Student: The target is the desulfoferrodoxin ferrous iron-binding domain-containing protein from Nitrospirota: MNRLSSRESPSALEQKHVPAIKAPDTVQAGAWFDVRINVGFMQEHPSTPEHWITKIKLLIDGSEAAESEFKKGGITSSNTVLSIKLASNARLEAIEHCNLHGTWISDPVDIKVT

The starting nanobody, numbered sequentially along its chain, is: QVQLVESGGGSVQAGGSLRLSCAASGYFDNIRAVAWFRQAPGKGDERVAVIYPWVGITNYADSVKGRFTISQDNAKNTVYLQMNSLKPEDTALYYCASRYGYTQKPDWTNWGQGTQVTVSS

Predicted complex (target, then binder):
Amino acid sequence: MNRLSSRESPSALEQKHVPAIKAPDTVQAGAWFDVRINVGFMQEHPSTPEHWITKIKLLIDGSEAAESEFKKGGITSSNTVLSIKLASNARLEAIEHCNLHGTWISDPVDIKVT
Amino acid sequence: QVQLVESGGGSVQAGGSLRLSCAASGYFDNIRAVAWFRQAPGKGDERVAVIYPWVGITNYADSVKGRFTISQDNAKNTVYLQMNSLKPEDTALYYCASRYGYTQKPDWTNWGQGTQVTVSS
């Protein structure tokens, strides 16, 4: 599994593949909220019939919670929104699969639940 | 659409500090990058710092590394440039720009008008 090796000097490959997560820092227990996930956040990833991001998975505390599958390269983008609710503090991670460059995981994002 | 307003410029002696602010109005969640640029008299534009808001990754021009710090306050939709150990060669019009949305060839889509920084000997 590939990941960001340096926050100070990310490679071009890392900039195109490491998923970025946007979610609220704090949520109310039991309230629905959106988690936004983008691949290619720092540098655009291509989408062609031969080369694209085929799926994005959301992990909550290391366990797979939801998945978006992108079945057609050249037509789909590597961006998804997943709605969830939490009962307690959680750590979010995103995994993506590129059909040419393998599987990549994000840095974690911590959510405080009040 | 995002609008950017800079503030915090002024005159300072060499060795001094200033903090610039880039306040964003509109929908901040779709901003992919915010950068500070500067234009000195008779010179082209230089990108001095960039921040990628969702991941918090920052990058700096060699000319300012160790002296300037870019940061963000998501509650205020504001990006800051802390400028320390200022030199006369840092004298320039400083302006912020943002990349917005998910374009395949992202250009800087929104520009501020700029704030003047003057550093005297």
């Amino acid at each position: 599994m590939n990941r960001l090796s340096s926050r100070e000097s990310p490679s071009a490959l890392e900039q195109k593949h490491v998923p970025a997560i946007k979610a609220p820092d704090t949520v109310q227990a039991g309230a629905w909220f959106d988690v936004r996930i983008n691949v290619g956040f720092m540098q655009e990833h291509p989408s062609t019939p031969e080369h694209w991001i085929t799926k994005i998975k959301l992990l909550i505390d290391g366990s797979e919670a939801a998945e978006s599958e992108f079945k057609k390269g050249g037509i789909t983008s590597s961006n998804t929104v997943l709605s969830i609710k939490l009962a307690s503090n959680a750590r979010l991670e995103a995994i993506e699969h590129c059909n040419l460059h393998g599987t990549w995981i994000s840095d974690p994002v911590d959510i405080k639940v009040t | 659409q995002v609008q950017l307003v800079e503030s915090g410029g002024g005159s300072v002696q060499a060795g001094g500090s200033l903090r610039l602010s880039c306040a964003a109005s509109g929908y901040f969640d779709n901003i992919r990058a915010v950068a500070w640029f500067r234009q000195a008299p008779g010179k082209g534009d230089e990108r001095v710092a960039v921040i990628y808001p969702w991941v918090g990754i920052t990058n700096y021009a060699d000319s300012v590394k160790g002296r300037f710090t870019i940061s963000q306050d998501n509650a205020k939709n504001t990006v800051y440039l802390q400028m320390n150990s200022l030199k006369p060669e840092d004298t320039a019009l400083y302006y912020c720009a943002s990349r917005y949305g998910y374009t395949q060839k992202p250009d800087w889509t929104n520009w501020g008008q700029g704030t003047q920084v003057t550093v005297s000997s």

Tutor: All structures and binding outcomes here are computed predictions, not measurements.

Student: Is a variant with R to I at position 32 and G to M at position 101 likely to gain or lose affinity?

Tutor: It is predicted to gain, and becomes the template for further swaps. In CDR1, I32 gives up arginine's backbone hydrogen bonds to the target and its salt bridge to target E44, but still rests against target F41. In CDR3, M101 reaches target R36 and N79, where glycine made no lasting contact. Added packing may help, though neither swap is tested alone.

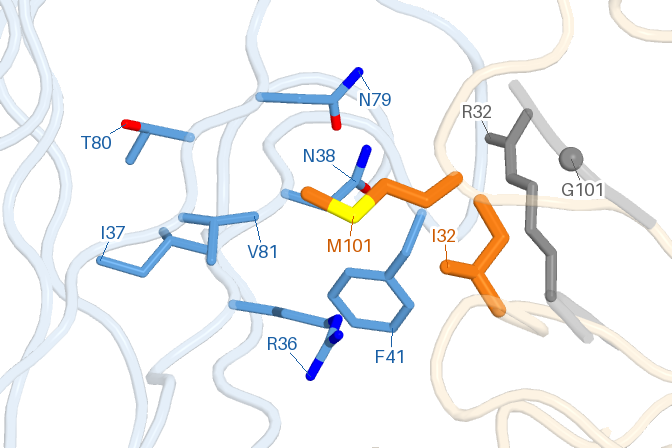
Swaps at binder positions 32 and 101, with old side chains gray, new ones orange, and target residues including R36, F41 and N79 blue. These views use one predicted model apiece and draw its polar contacts as dashes; the text goes by what most predictions agree on, which may be fewer bonds.

Student: Does Y to N at position 52, I to Y at position 57 and Y to N at position 102 make it bind more or less avidly?

Tutor: Far less avidly, by prediction. The template's Y52 and I57, in CDR2, cover the hydrophobic target residues F41 and M42. Disturbing that cover may be the cost, but the variant cannot be placed reliably.

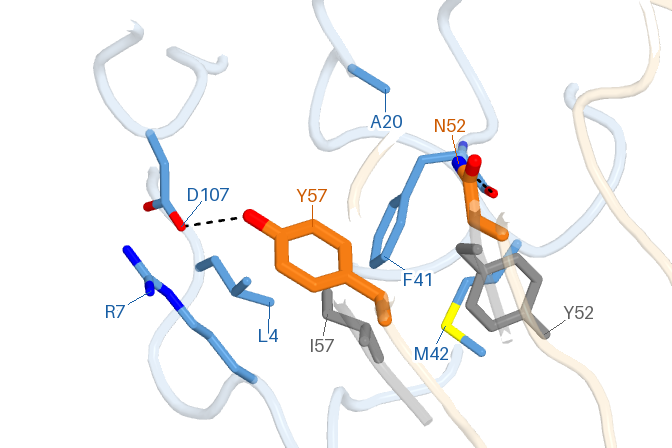
Swaps at binder positions 52 and 57, with target R7, F41 and M42.

Student: I need something at least as good as the template. Does M to F at position 101 with Q to R at position 104 qualify?

Tutor: Yes, it is predicted to match the template, which stays. F101 adds contact with target N38 and V81 to no evident benefit, and R104, like glutamine, only grazes the target.

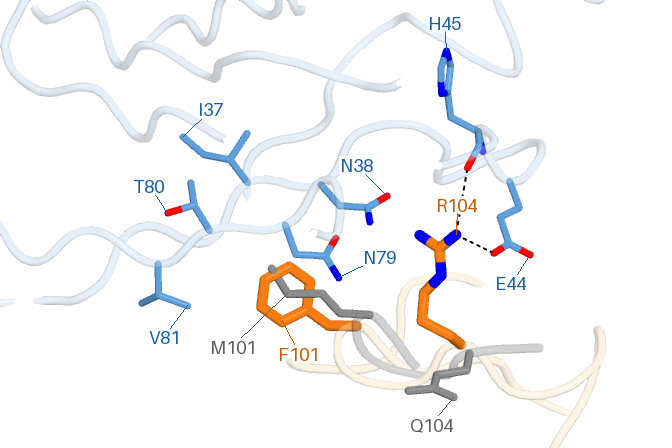
Swaps at binder positions 101 and 104, with target N38, E44 and V81.

Student: What would you anticipate from Y to W at position 52, W to F at position 54 and T to M at position 58?

Tutor: A large decline in predicted binding. W54 spans the target strands at A20 to K22 and R36 to N38, whereas F54 reaches only K22. W52 retains tyrosine's partners and position 58 stays peripheral, so the smaller ring at 54 is a plausible culprit.

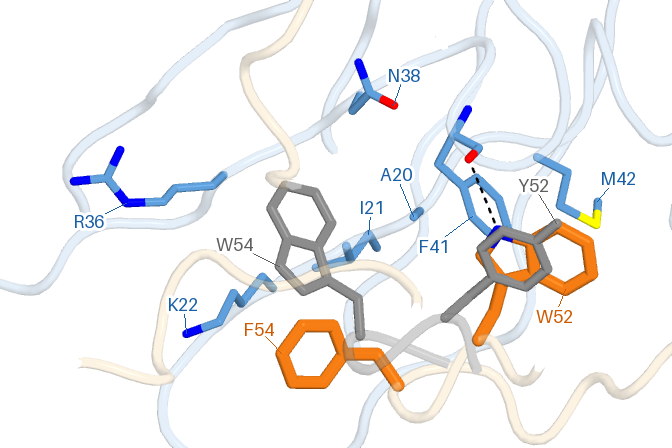
Swaps at binder positions 52 and 54, with target K22, R36 and F41.

Student: Is affinity likely to rise or fall with D to Y at position 29, N to W at position 30 and Y to L at position 52?

Tutor: It is predicted to fall sharply. In the template, D29 lies against target K22 and N30 hydrogen-bonds to target R36. Bulky rings may fit poorly there, or Y52 may be missed; without a dependable pose, contacts cannot tell us.

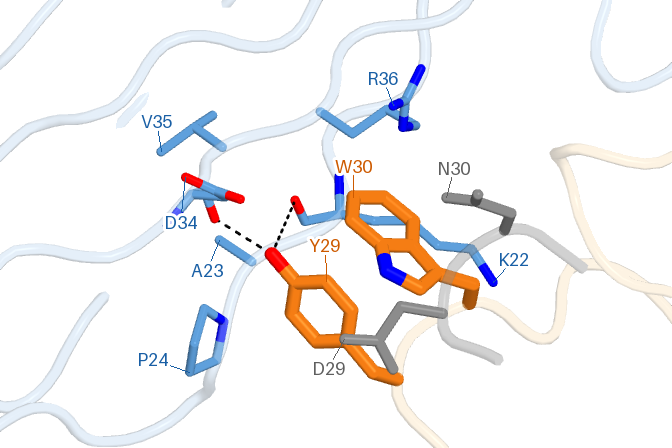
Swaps at binder positions 29 and 30, with target K22 and R36.

Student: Is binding more or less avid with M to F at position 101, Y to F at position 102 and D to L at position 107?

Tutor: About equally avid, as modelled, so the template stands. F101 again touches more of the target strands, binder position 102 loses only glancing contact, and binder position 107 has no steady partner either way.

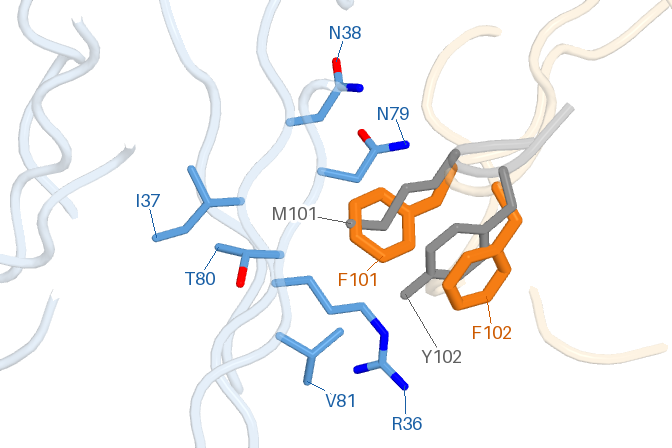
Swaps at binder positions 101 and 102, with target R36, N79 and V81.

Student: Does M to S at position 101 with P to S at position 106 meet the template's standard?

Tutor: Yes, it is expected to match it, without replacing it. S101 loses methionine's packing but hydrogen-bonds through its backbone to target N38, while position 106 still skims target E44. A large side chain at 101 therefore seems optional.

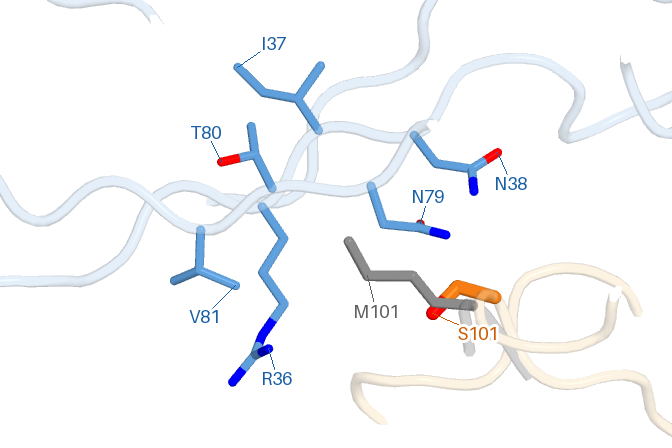
The swap at binder position 101, with target R36, N38 and N79.

Student: What do you expect from I to R at position 57 with P to S at position 106?

Tutor: A predicted decline. R57 hydrogen-bonds to the backbone of target R7 but abandons isoleucine's packing against target R7, F41 and M42, and binder V55 loses its bond to R7. Since S106 gains hydrogen bonds to target E44 and was tolerated before, I suspect position 57.

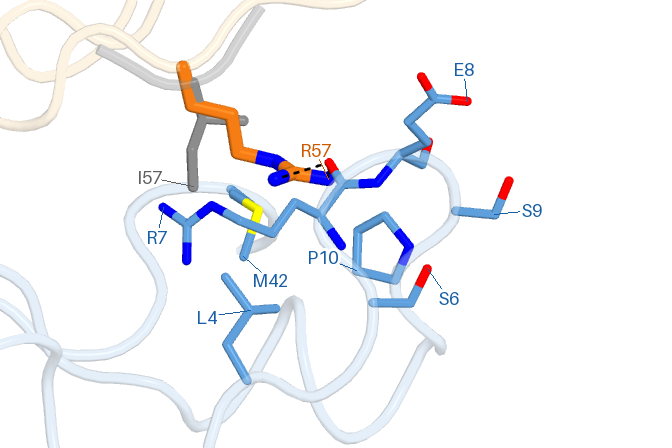
The swap at binder position 57, with target R7 and M42.

Student: How would you assess affinity with D to R at position 29 and Y to R at position 102?

Tutor: A loss is predicted. R29 leaves target K22 and sits near target R36, which loses its contacts with binder N30 and M101. Position 102 remains marginal, so repulsion between R29 and R36 is a reasonable explanation.

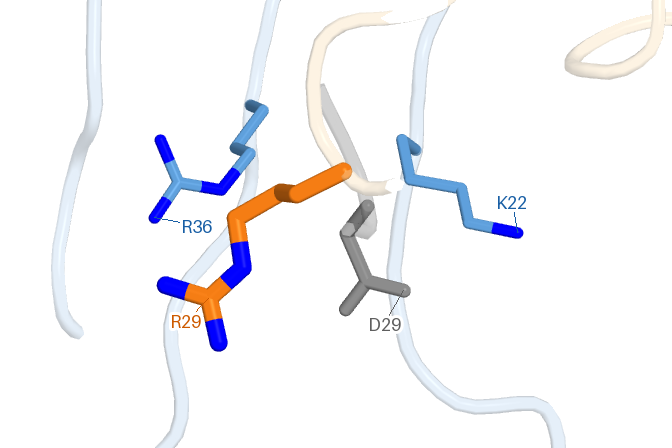
The swap at binder position 29, with target K22 and R36.

Student: Does a variant with N to D at position 30, K to G at position 105 and P to G at position 106 bind more or less avidly?

Tutor: More avidly, by prediction, and it becomes the template. D30 turns a hydrogen bond with target R36 into a salt bridge. Both glycines bond through their backbones to target E44, which their predecessors only brushed. Glycine is flexible and has the backbone NH that proline lacks, which may suit this carboxylate, but the credit cannot be divided.

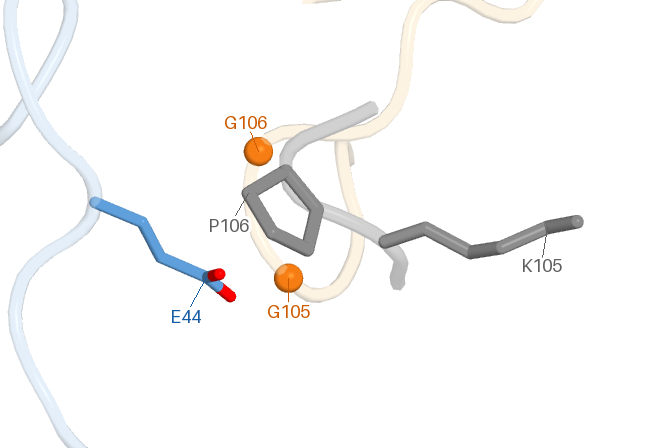
Swaps at binder positions 105 and 106, with target E44.

Student: Does P to T at position 53 with T to V at position 109 clear that new bar?

Tutor: It roughly matches it in the predictions, and the template stays. Neither position holds a steady target contact, before or after.

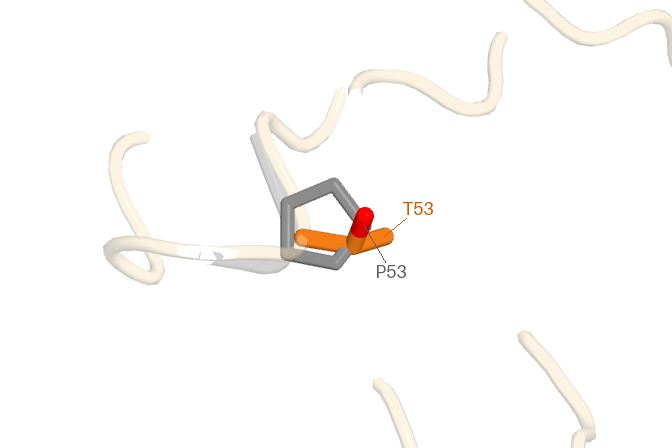
The swap at binder position 53, with no target residue near enough to draw.

Student: What would follow from F to Y at position 28, Y to F at position 102 and T to S at position 103?

Tutor: Essentially no change in computed binding, so none is kept. Position 28 has no steady partner, and the other two at most graze the target.

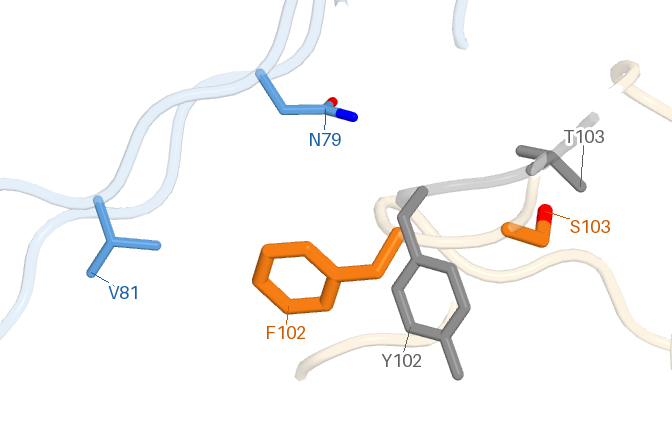
Swaps at binder positions 102 and 103, with target N79 and V81.

Student: Would D to T at position 29, V to L at position 55 and R to H at position 99 gain or lose affinity?

Tutor: The variant is expected to lose affinity. T29 replaces the salt bridge to target K22 with a backbone hydrogen bond, L55 loses target A20, and H99 keeps arginine's bond to the backbone of target F41. The binder also shifts, parting D30 and W54 from target R36, so the harm may be spread out.

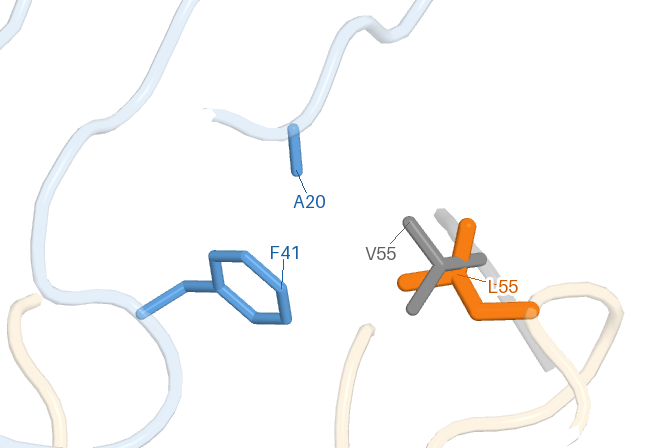
The swap at binder position 55, with target A20 and F41.

Student: Is binding tighter or weaker with Y to L at position 52 and G to K at position 105?

Tutor: Far weaker, as modelled. The swaps remove the ring against target F41 and M42 and a glycine bonded to target E44, and no trustworthy pose emerges. Every variant replacing Y52 fares much worse, which suggests it matters, although it never changes alone.

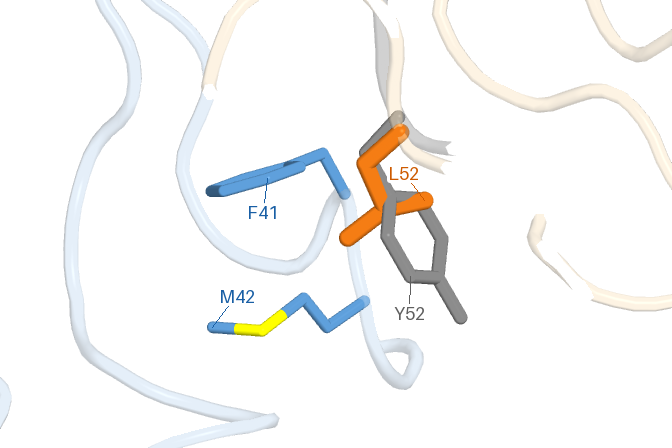
The swap at binder position 52, with target F41 and M42.

Student: Is Y to F at position 102 with T to V at position 103 at least as good as the template?

Tutor: Yes, a predicted tie, leaving the template in place. F102 skims target N79 and V81, and V103 loses a faint touch on target E44. Neither hydroxyl appears necessary.

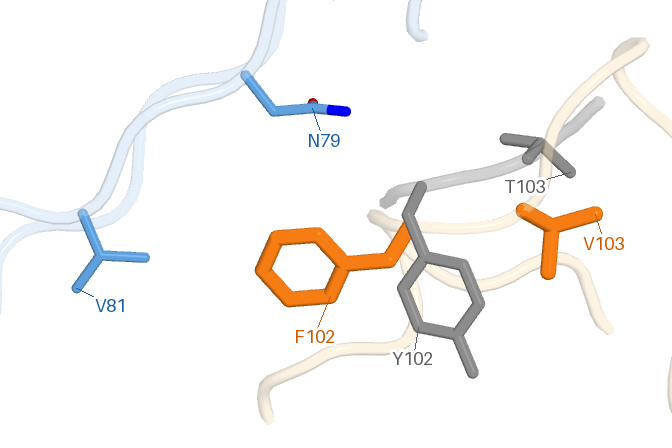
Swaps at binder positions 102 and 103, with target N79 and V81.

Student: What would you anticipate from I to E at position 57 and T to N at position 103?

Tutor: A decline in modelled binding. E57 gains a salt bridge to target R7, but loses target F41 and M42 and approaches the target's negative D107. Position 103 stays peripheral. Variants with either charge at 57 fare worse, suggesting that hydrophobic packing is worth more here.

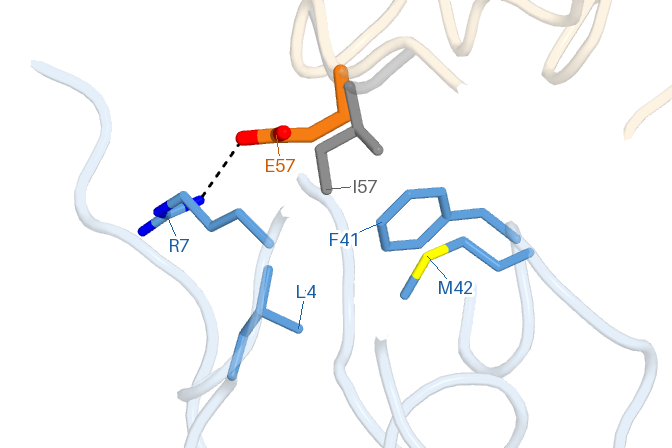
The swap at binder position 57, with target R7, F41 and M42.

Student: Is a gain or loss likely with D to P at position 30 and Y to V at position 102?

Tutor: A loss of affinity is predicted. P30 forfeits the salt bridge to target R36, binder D29 stops packing against target K22, and binder G105 loses its bond to target E44. Position 102 hardly touches the target either way, so the proline is the likelier cause.

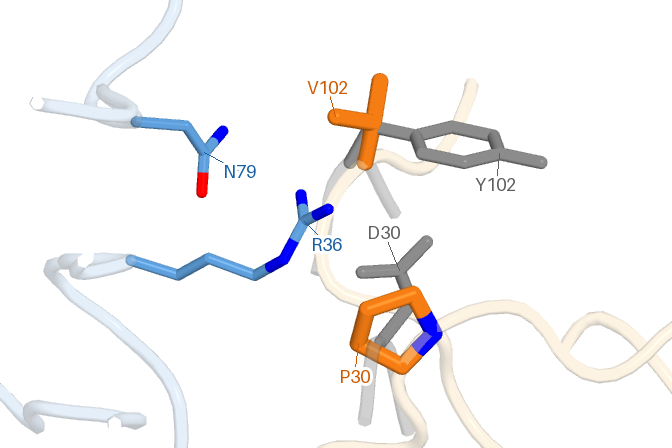
Swaps at binder positions 30 and 102, with target R36 and N79.

Student: Which design is best overall?

Tutor: The template carrying D30, I32, M101, G105 and G106. It is predicted to bind far better than the start, with moderate confidence in its interface: QVQLVESGGGSVQAGGSLRLSCAASGYFDDIIAVAWFRQAPGKGDERVAVIYPWVGITNYADSVKGRFTISQDNAKNTVYLQMNSLKPEDTALYYCASRYMYTQGGDWTNWGQGTQVTVSS

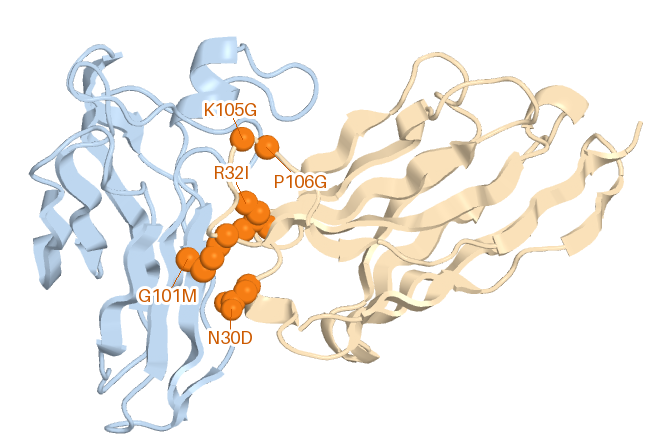
The final complex, with the target pale blue, the binder pale orange and side chains that differ from the start as orange spheres.

Student: What does this target want from a binder?

Tutor: The predictions favor a hydrophobic center: binder I32, Y52, V55 and I57 around target F41 and M42, with the broad ring of W54 across the neighboring strands. Around it, they favor acidic binder residues at 29 and 30 facing target K22 and R36, and glycines at 105 and 106 offering backbone to target E44. Binder positions 101 to 104 appear tolerant.

They argue against replacing Y52, shrinking W54, putting a charge at 57 or removing the acids at 29 and 30, though each of these lessons is inferred from swaps made in combination.